# Fitting a nanobody to a bacterial plasmid stabilization protein

An arginine stands out from one helix of the target, a bacterial plasmid stabilization protein, bringing positive charge to a site otherwise rich in acidic and nonpolar side chains. The binder is a nanobody that lies across the helices and neighbouring strands of this site.

Target sequence: MKAVVFQEDAETEMLEAAAYYEAQQDDLGRRFLAAVQDAINRILLNPSLYPVVEFDVQRCLTKIFPFGVLFRNRPDKIEVIAVMHLHRDPNYWQERRG

Starting nanobody: QVQLVESGGGLVQPGGSLRLSCAASGFIFKILGMNWVRQPPGKGLEWVSAISELGDETYYADSVEGRFTIIRDNDKKMVYLQMTSLKTEDTAVYYCARVRILVLPPDADPIKPEGQGTQVTVSS

The predicted pose of the binder on its target:
């Protein structure tokens, strides 16, 4: 099983989104994090299923919540580059690819 | 500002007991799981235990299962690690950390300590 590593910006935006949802409704932030966990689990099961959006970066959509998990499938790990709200400019994460 | 403050460490003899505490502030504690990790002398981080956000699921590394108990108190924003039957190999700096995403099997390498830690020394 590959390790999963979050870039700092991806972790920060995920946790900020969870806090935002929890402020809107009790338990909604927890449910958001569960949806991200579900997406990560689906990526780990078969990362090749998910479309490439640019170069070596793929995207797996969360269920229910309007987010995409942007990741790179490295030989030894899944690197999460962004947990992106789908309404956001799709290019803001490009500098994170390294 | 996120703060995790570990305390309760000390010097104990093999077979002894300690209870570590982790005080959390600056984030919504009740929606996140929590980890304990440790750094033995001269080694990297080693995952020890995790507890779900509701406290209804707990997980332990094989090396500590049956000896350590993780507990949380969401009202006080505290995580505890009750350690019993301590061994010299339990000597380490112990840190609590937020669970971002649980990956099985758990691995300490992606976990980033956010506090100063608390030293546990088990020596005769």
């Amino acid at each position: 099983m590959k390790a999963v590593v979050f870039q700092e910006d991806a972790e920060t935006e995920m946790l900020e989104a969870a806090a935002y949802y929890e402020a809107q409704q009790d338990d909604l932030g927890r449910r958001f994090l569960a949806a991200v966990q579900d997406a990560i689990n689906r990526i780990l099961l078969n990362p090749s299923l998910y479309p490439v959006v640019e170069f070596d970066v793929q995207r797996c959509l969360t269920k229910i919540f309007p987010f995409g998990v942007l990741f790179r499938n490295r030989p030894d790990k899944i690197e999460v580059i962004a947990v992106m709200h789908l309404h956001r400019d799709p290019n803001y994460w490009q500098e994170r690819r390294g | 500002q996120v703060q995790l403050v570990e305390s309760g460490g000390g010097l104990v003899q093999p077979g002894g007991s300690l209870r570590l505490s982790c005080a959390a502030s600056g984030f919504i504690f009740k929606i996140l799981g929590m980890n304990w990790v440790r750094q033995p002398p001269g080694k990297g981080l080693e995952w020890v235990s995790a507890i779900s956000e509701l406290g209804d699921e707990t997980y332990y590394a094989d090396s500590v299962e049956g000896r350590f108990t993780i507990i949380r108190d969401n009202d006080k924003k505290m995580v505890y690690l009750q350690m019993t039957s301590l061994k010299t190999e339990d000597t380490a700096v112990y840190y609590c950390a937020r669970v971002r995403i649980l990956v099985l099997p758990p691995d300490a390498d992606p976990i980033k300590p956010e506090g100063q830690g608390t030293q546990v020394t088990v020596s005769s």

Numbering is sequential along each chain and follows no antibody scheme. All structures and binding changes come from computer prediction, with nothing measured experimentally.

At the start, binder I31 rests on the helices beside target R30, which pairs with binder E53. The nanobody's long third loop, CDR3, sets I101 among target F6, M14, V36, Q37 and I40. Each round makes replacements in the incumbent, the best design so far, and is judged against it.

## The helical face and the CDR3 loop

Round 1 replaces E with R at position 53, and predicted binding is sharply reduced. Binder E53 forms a salt bridge with target R30, whereas the variant cannot be placed reliably. Turning an attractive pair into adjacent positive charges is the likely cause.

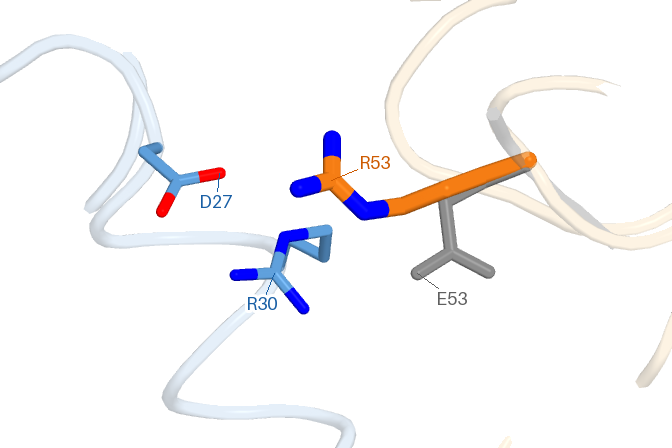
E to R at position 53, overlaid on the earlier pose, with the old side chain gray, the new one orange and target D27 and R30 blue. Here and below, any dashes link polar atoms that lie close in one sampled model; the text follows the consensus of the predictions, so the two can differ.

Round 2 combines I to P at position 28, I to L at position 101 and P to Y at position 110. The set is predicted to be neutral, so the incumbent stays. Binder P28 keeps target A19 and E22, but the pose shifts: L101 lies against target V5 and F6, and Y110 finds no stable partner. Binder L102 and V103 take over target V36 and I40, perhaps offsetting the loss of the binder's E53 salt bridge.

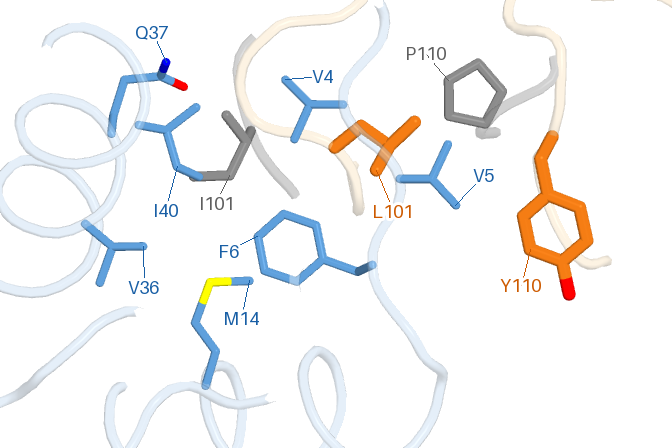
I to L at position 101 and P to Y at position 110, with target V5, F6, V36 and I40.

Round 3 tries I to T at position 28, which is predicted to diminish binding. Binder I28 leans on target A19 and E22, while the variant's pose is uncertain. The smaller, polar threonine probably covers this patch less well.

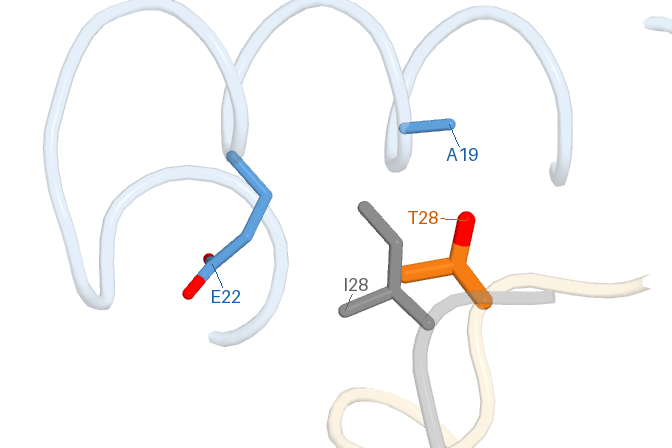
I to T at position 28, beside target A19 and E22.

In round 4, R to L at position 100 is predicted to boost binding greatly. The arginine forms a salt bridge with target E11; leucine gives that up but still touches E11 and adds target M14 and L15. Burying this nonpolar helix surface appears to be worth more than the charge pair. The variant becomes the incumbent.

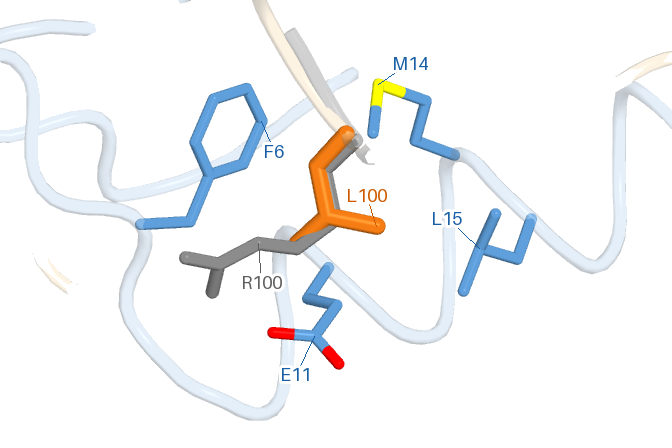
R to L at position 100, among target F6, E11, M14 and L15.

Round 5 brings R to I at position 98, L to S at position 102 and V to D at position 103. Predicted affinity falls steeply, and no dependable pose emerges. In the incumbent, R98 only grazes target E11 and L15, the L102 backbone hydrogen-bonds to target Q37, and V103 sits against target M1, V4 and L44. A charge in that greasy patch is a plausible culprit, though it is not tested alone.

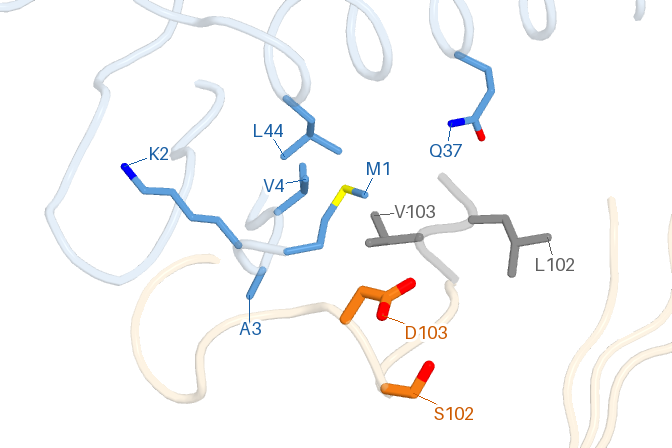
V to D at position 103 and L to S at position 102, overlaid on the earlier pose near target M1, V4, Q37 and L44.

Round 6 makes I to K at position 31, L to F at position 54 and L to E at position 100, together predicted to be strongly deleterious. The incumbent's I31 nestles among target A18, E22, G29, R30 and L33, and its L54 touches R30; the variant has no trustworthy placement. Both new charges may be costly to bury, and binder E100 may also repel target E11.

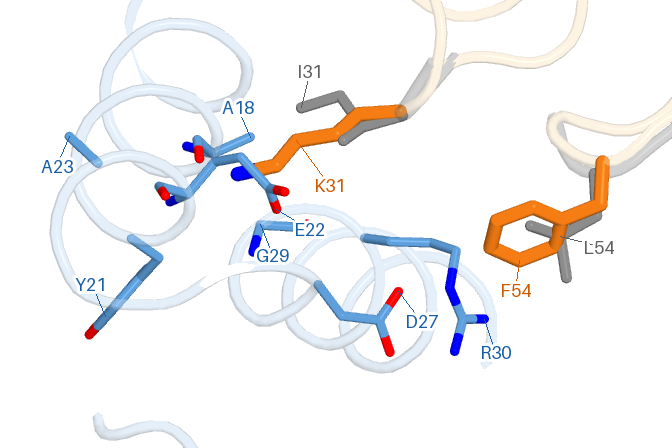
I to K at position 31 and L to F at position 54, overlaid on the earlier pose near target A18, E22, G29 and R30.

## Where the strands meet the helices

With L to F at position 102, V to I at position 103 and P to Y at position 110 in round 7, predicted binding is improved. Binder F102 retains the backbone bond to target Q37, and I103 keeps target V4 while losing M1 and L44. Binder Y110 settles onto target V5, which proline only brushes. The ring's added surface may help, but the credit cannot be divided. All three replacements carry forward.

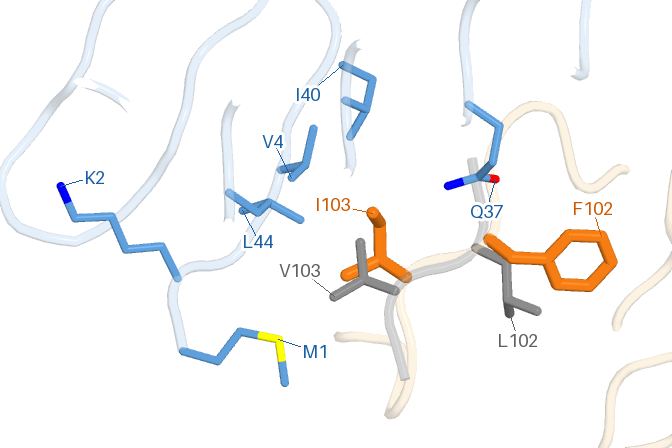
V to I at position 103 and L to F at position 102, with target V4, Q37 and L44.

Round 8 tests I to L at position 101, F to Y at position 102 and K to Y at position 112, and predicted affinity falls sharply. Binder L101 keeps target F6 and I40 and gains V4, but loses M14, V36 and Q37. The backbone bond at position 102 persists, and neither residue at 112 engages the target steadily. Leucine's different branching may therefore suit this pocket less well.

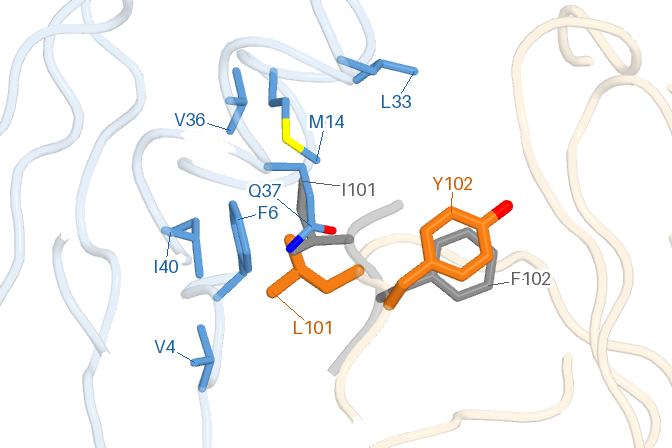
I to L at position 101 and F to Y at position 102, with target F6, M14, V36, Q37 and I40.

Round 9 joins E to L at position 53, L to I at position 100 and I to L at position 103. Predicted binding is greatly reduced. Binder L53 touches target R30 without a salt bridge, I100 loses target M14 and L15, and L103 slips off target V4. Any of these losses could matter, and they show that even isomers can pack differently.

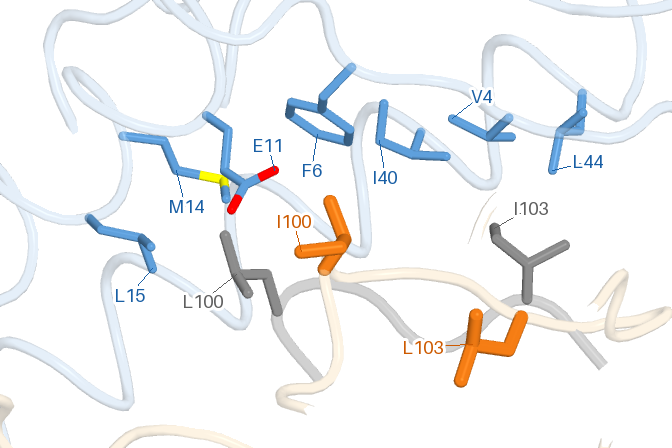
L to I at position 100 and I to L at position 103, with target V4, E11, M14 and L15.

Round 10 reverts F to L at position 102, leaving predicted binding essentially unchanged. Nearby packing adjusts, but the bond to target Q37 survives, as it uses the binder's backbone. This suggests that round 7's gain comes from position 103, position 110 or both. The incumbent keeps F102.

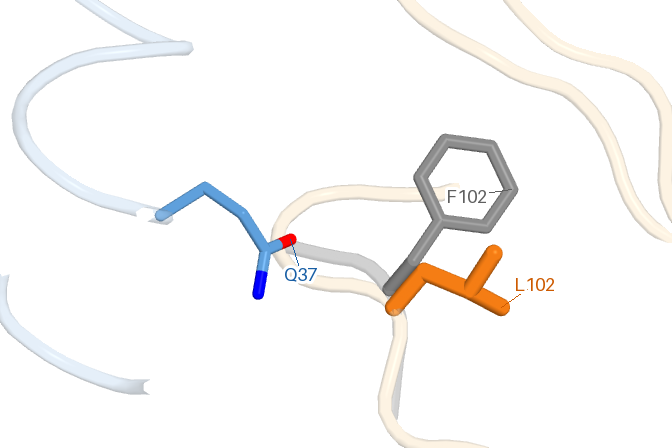
F to L at position 102, beside target Q37.

## The charged rim and its nonpolar neighbours

In round 11, K to S at position 30, I to L at position 101 and D to E at position 109 are predicted to diminish binding substantially. Serine loses the salt bridges from binder K30 to target E22 and D26, while L101 again lacks target M14 and V36. Position 109 has no lasting contact either way, making the other replacements likelier causes.

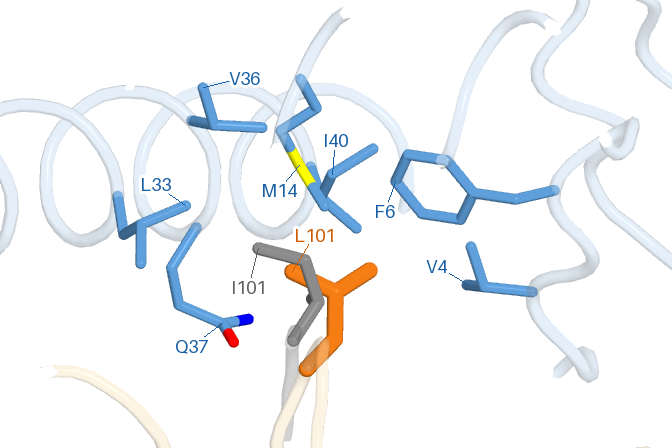
I to L at position 101, among target F6, M14, V36, Q37 and I40.

Round 12 introduces I to P at position 28, I to A at position 31 and I to N at position 103. Predicted affinity falls a long way, and the pose becomes uncertain. The isoleucines cover target surface around A19, G29 and V4, respectively. Since proline is tolerated in round 2's combination, shrinking position 31 or making 103 polar seems more suspect.

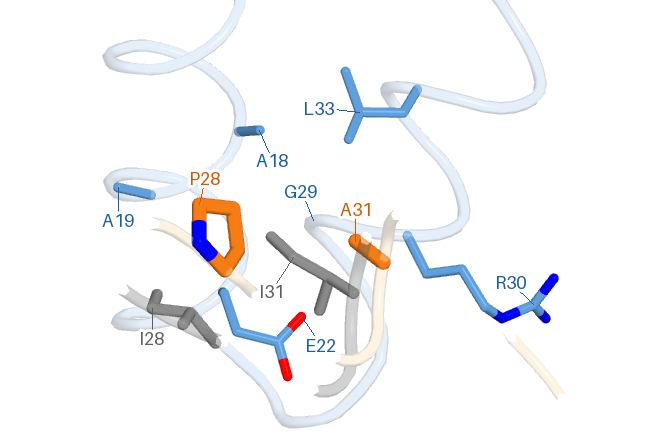
I to A at position 31 and I to P at position 28, with target A18, A19, E22 and L33.

Round 13 changes only K to V at position 30, which is predicted to be highly deleterious. Short, uncharged valine makes no persistent contact where lysine bridges target E22 and D26. This isolates the position and points to a need for positive charge there.

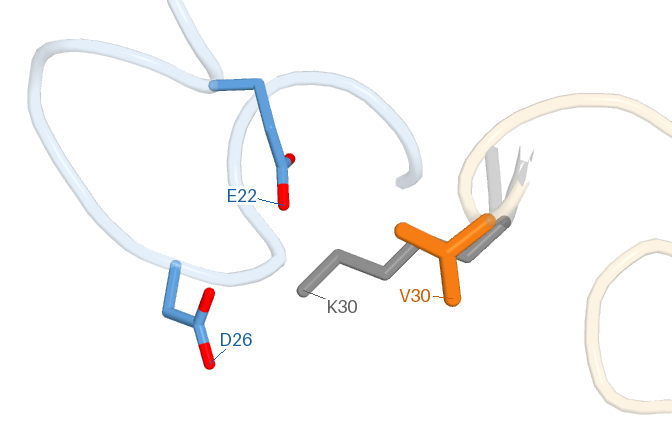
K to V at position 30, facing target E22 and D26.

Round 14 applies K to R at position 30, E to S at position 53 and F to D at position 102; predicted binding is much reduced. The binder's new arginine preserves the bridges to target E22 and D26, and D102 keeps the backbone bond. However, binder S53 scarcely reaches target R30, and I101 loses target M14. The missing salt bridge at 53 is a reasonable, though unisolated, explanation.

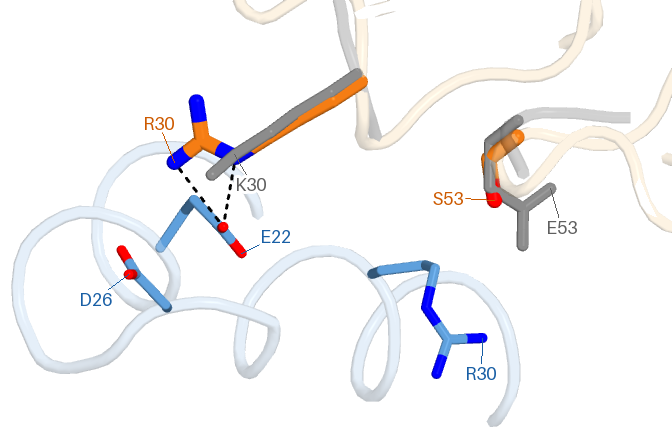
K to R at position 30 and E to S at position 53, with target E22, D26 and R30.

Round 15 combines I to L at position 31, L to Q at position 54 and E to K at position 57. Predicted affinity rises, and this becomes the incumbent. Local contacts do not explain why: binder L31 loses target L33, Q54 still touches target R30, and position 57 remains unengaged. The benefit may arise farther away, where binder R98 gains a salt bridge to target E11 and Y110 reaches target A3 and K77, although I101 loses target M14.

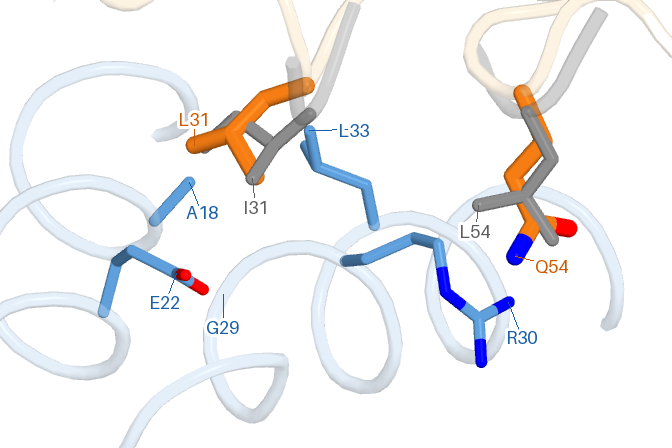
I to L at position 31 and L to Q at position 54, with target A18, E22, R30 and L33.

## The edges of the site

Round 16, I to M at position 28, is predicted to be neutral. Methionine keeps target A19 and adds E22, so another nonpolar side chain seems to serve about equally well. The incumbent retains I28.

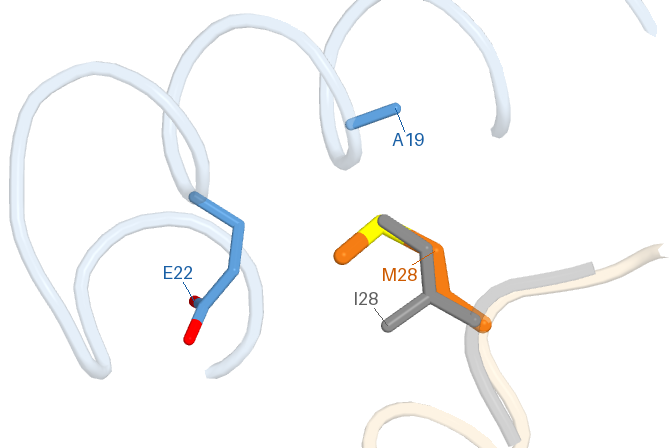
I to M at position 28, beside target A19 and E22.

Round 17 makes K to Q at position 30, Q to E at position 54 and I to Y at position 103, a set predicted to diminish binding severely. Binder E54 gains a salt bridge to target R30, but Q30 loses those to target E22 and D26. Bulky Y103 keeps only M1 of the target's M1, V4 and L44 patch, while binder I101 and Y110 lose target V36 and K77, respectively. The new charge pair apparently cannot compensate.

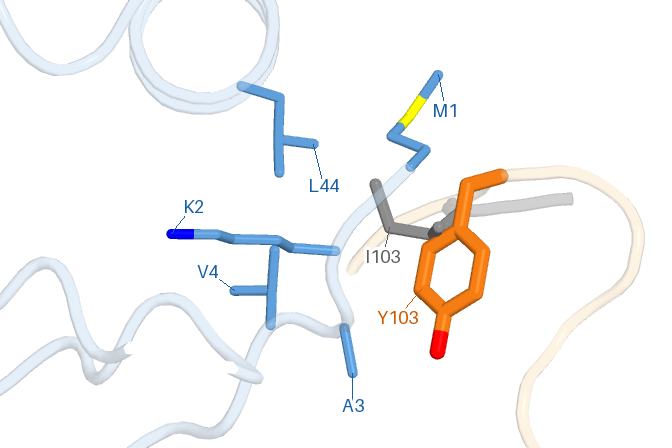
I to Y at position 103, near target M1, V4 and L44.

After F to W at position 102 in round 18, predicted binding is about the same. The backbone bond to target Q37 holds again, and binder Q54, I101 and Y110 shed some packing at no evident cost. The incumbent stays.

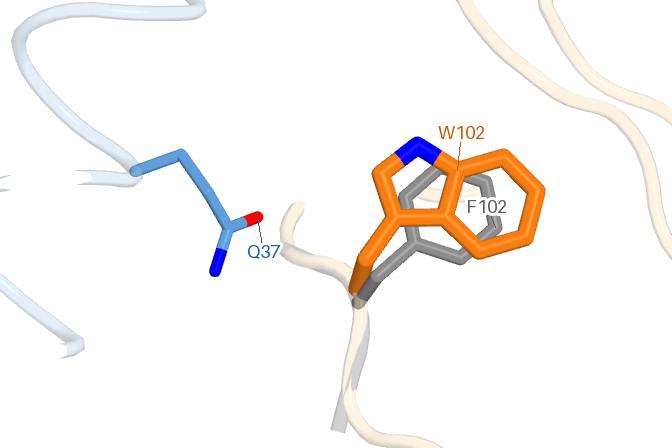
F to W at position 102, beside target Q37.

## The whole interface

The best design is the one from round 15, with a confidently modelled interface and predicted binding far above that of the start. Its new residues are L31, Q54, K57, L100, F102, I103 and Y110.

Final nanobody: QVQLVESGGGLVQPGGSLRLSCAASGFIFKLLGMNWVRQPPGKGLEWVSAISEQGDKTYYADSVEGRFTIIRDNDKKMVYLQMTSLKTEDTAVYYCARVLIFILPPDADYIKPEGQGTQVTVSS

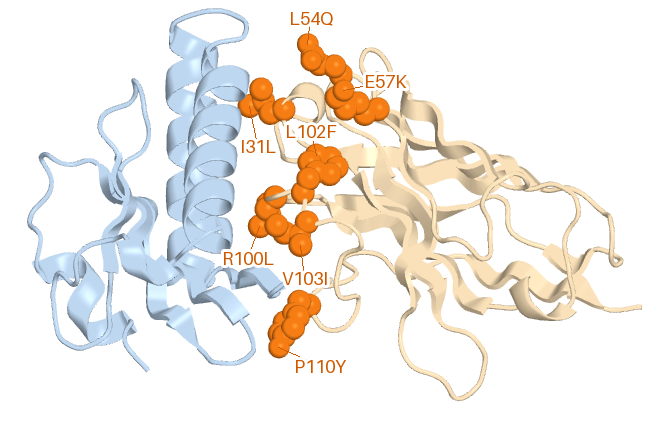
The final complex, with the target pale blue, the binder pale orange and side chains that differ from the start as orange spheres.

The predictions favor a nonpolar core on the binder's CDR3: leucine at 100 against target F6, E11, M14 and L15, isoleucine at 101 against F6, V36, Q37 and I40, and isoleucine or valine at 103 against M1, V4 and L44. Position 102 bonds through its backbone and accepts L, F or W. Tyrosine at 110 covers target A3, V5 and K77 and hydrogen-bonds to D76, though its own contribution is never isolated.

Along the helices, they favor a positive charge at binder position 30 for target E22 and D26, glutamate at 53 for target R30, and sizeable nonpolar side chains at 28 and 31. They argue against removing the charge at 30, reversing it at 53 or placing threonine at 28. Less directly, the combined replacements warn against charges at 31 and 103, an acid at 100, altered branching at 100 or 101, and a polar or bulky residue at 103.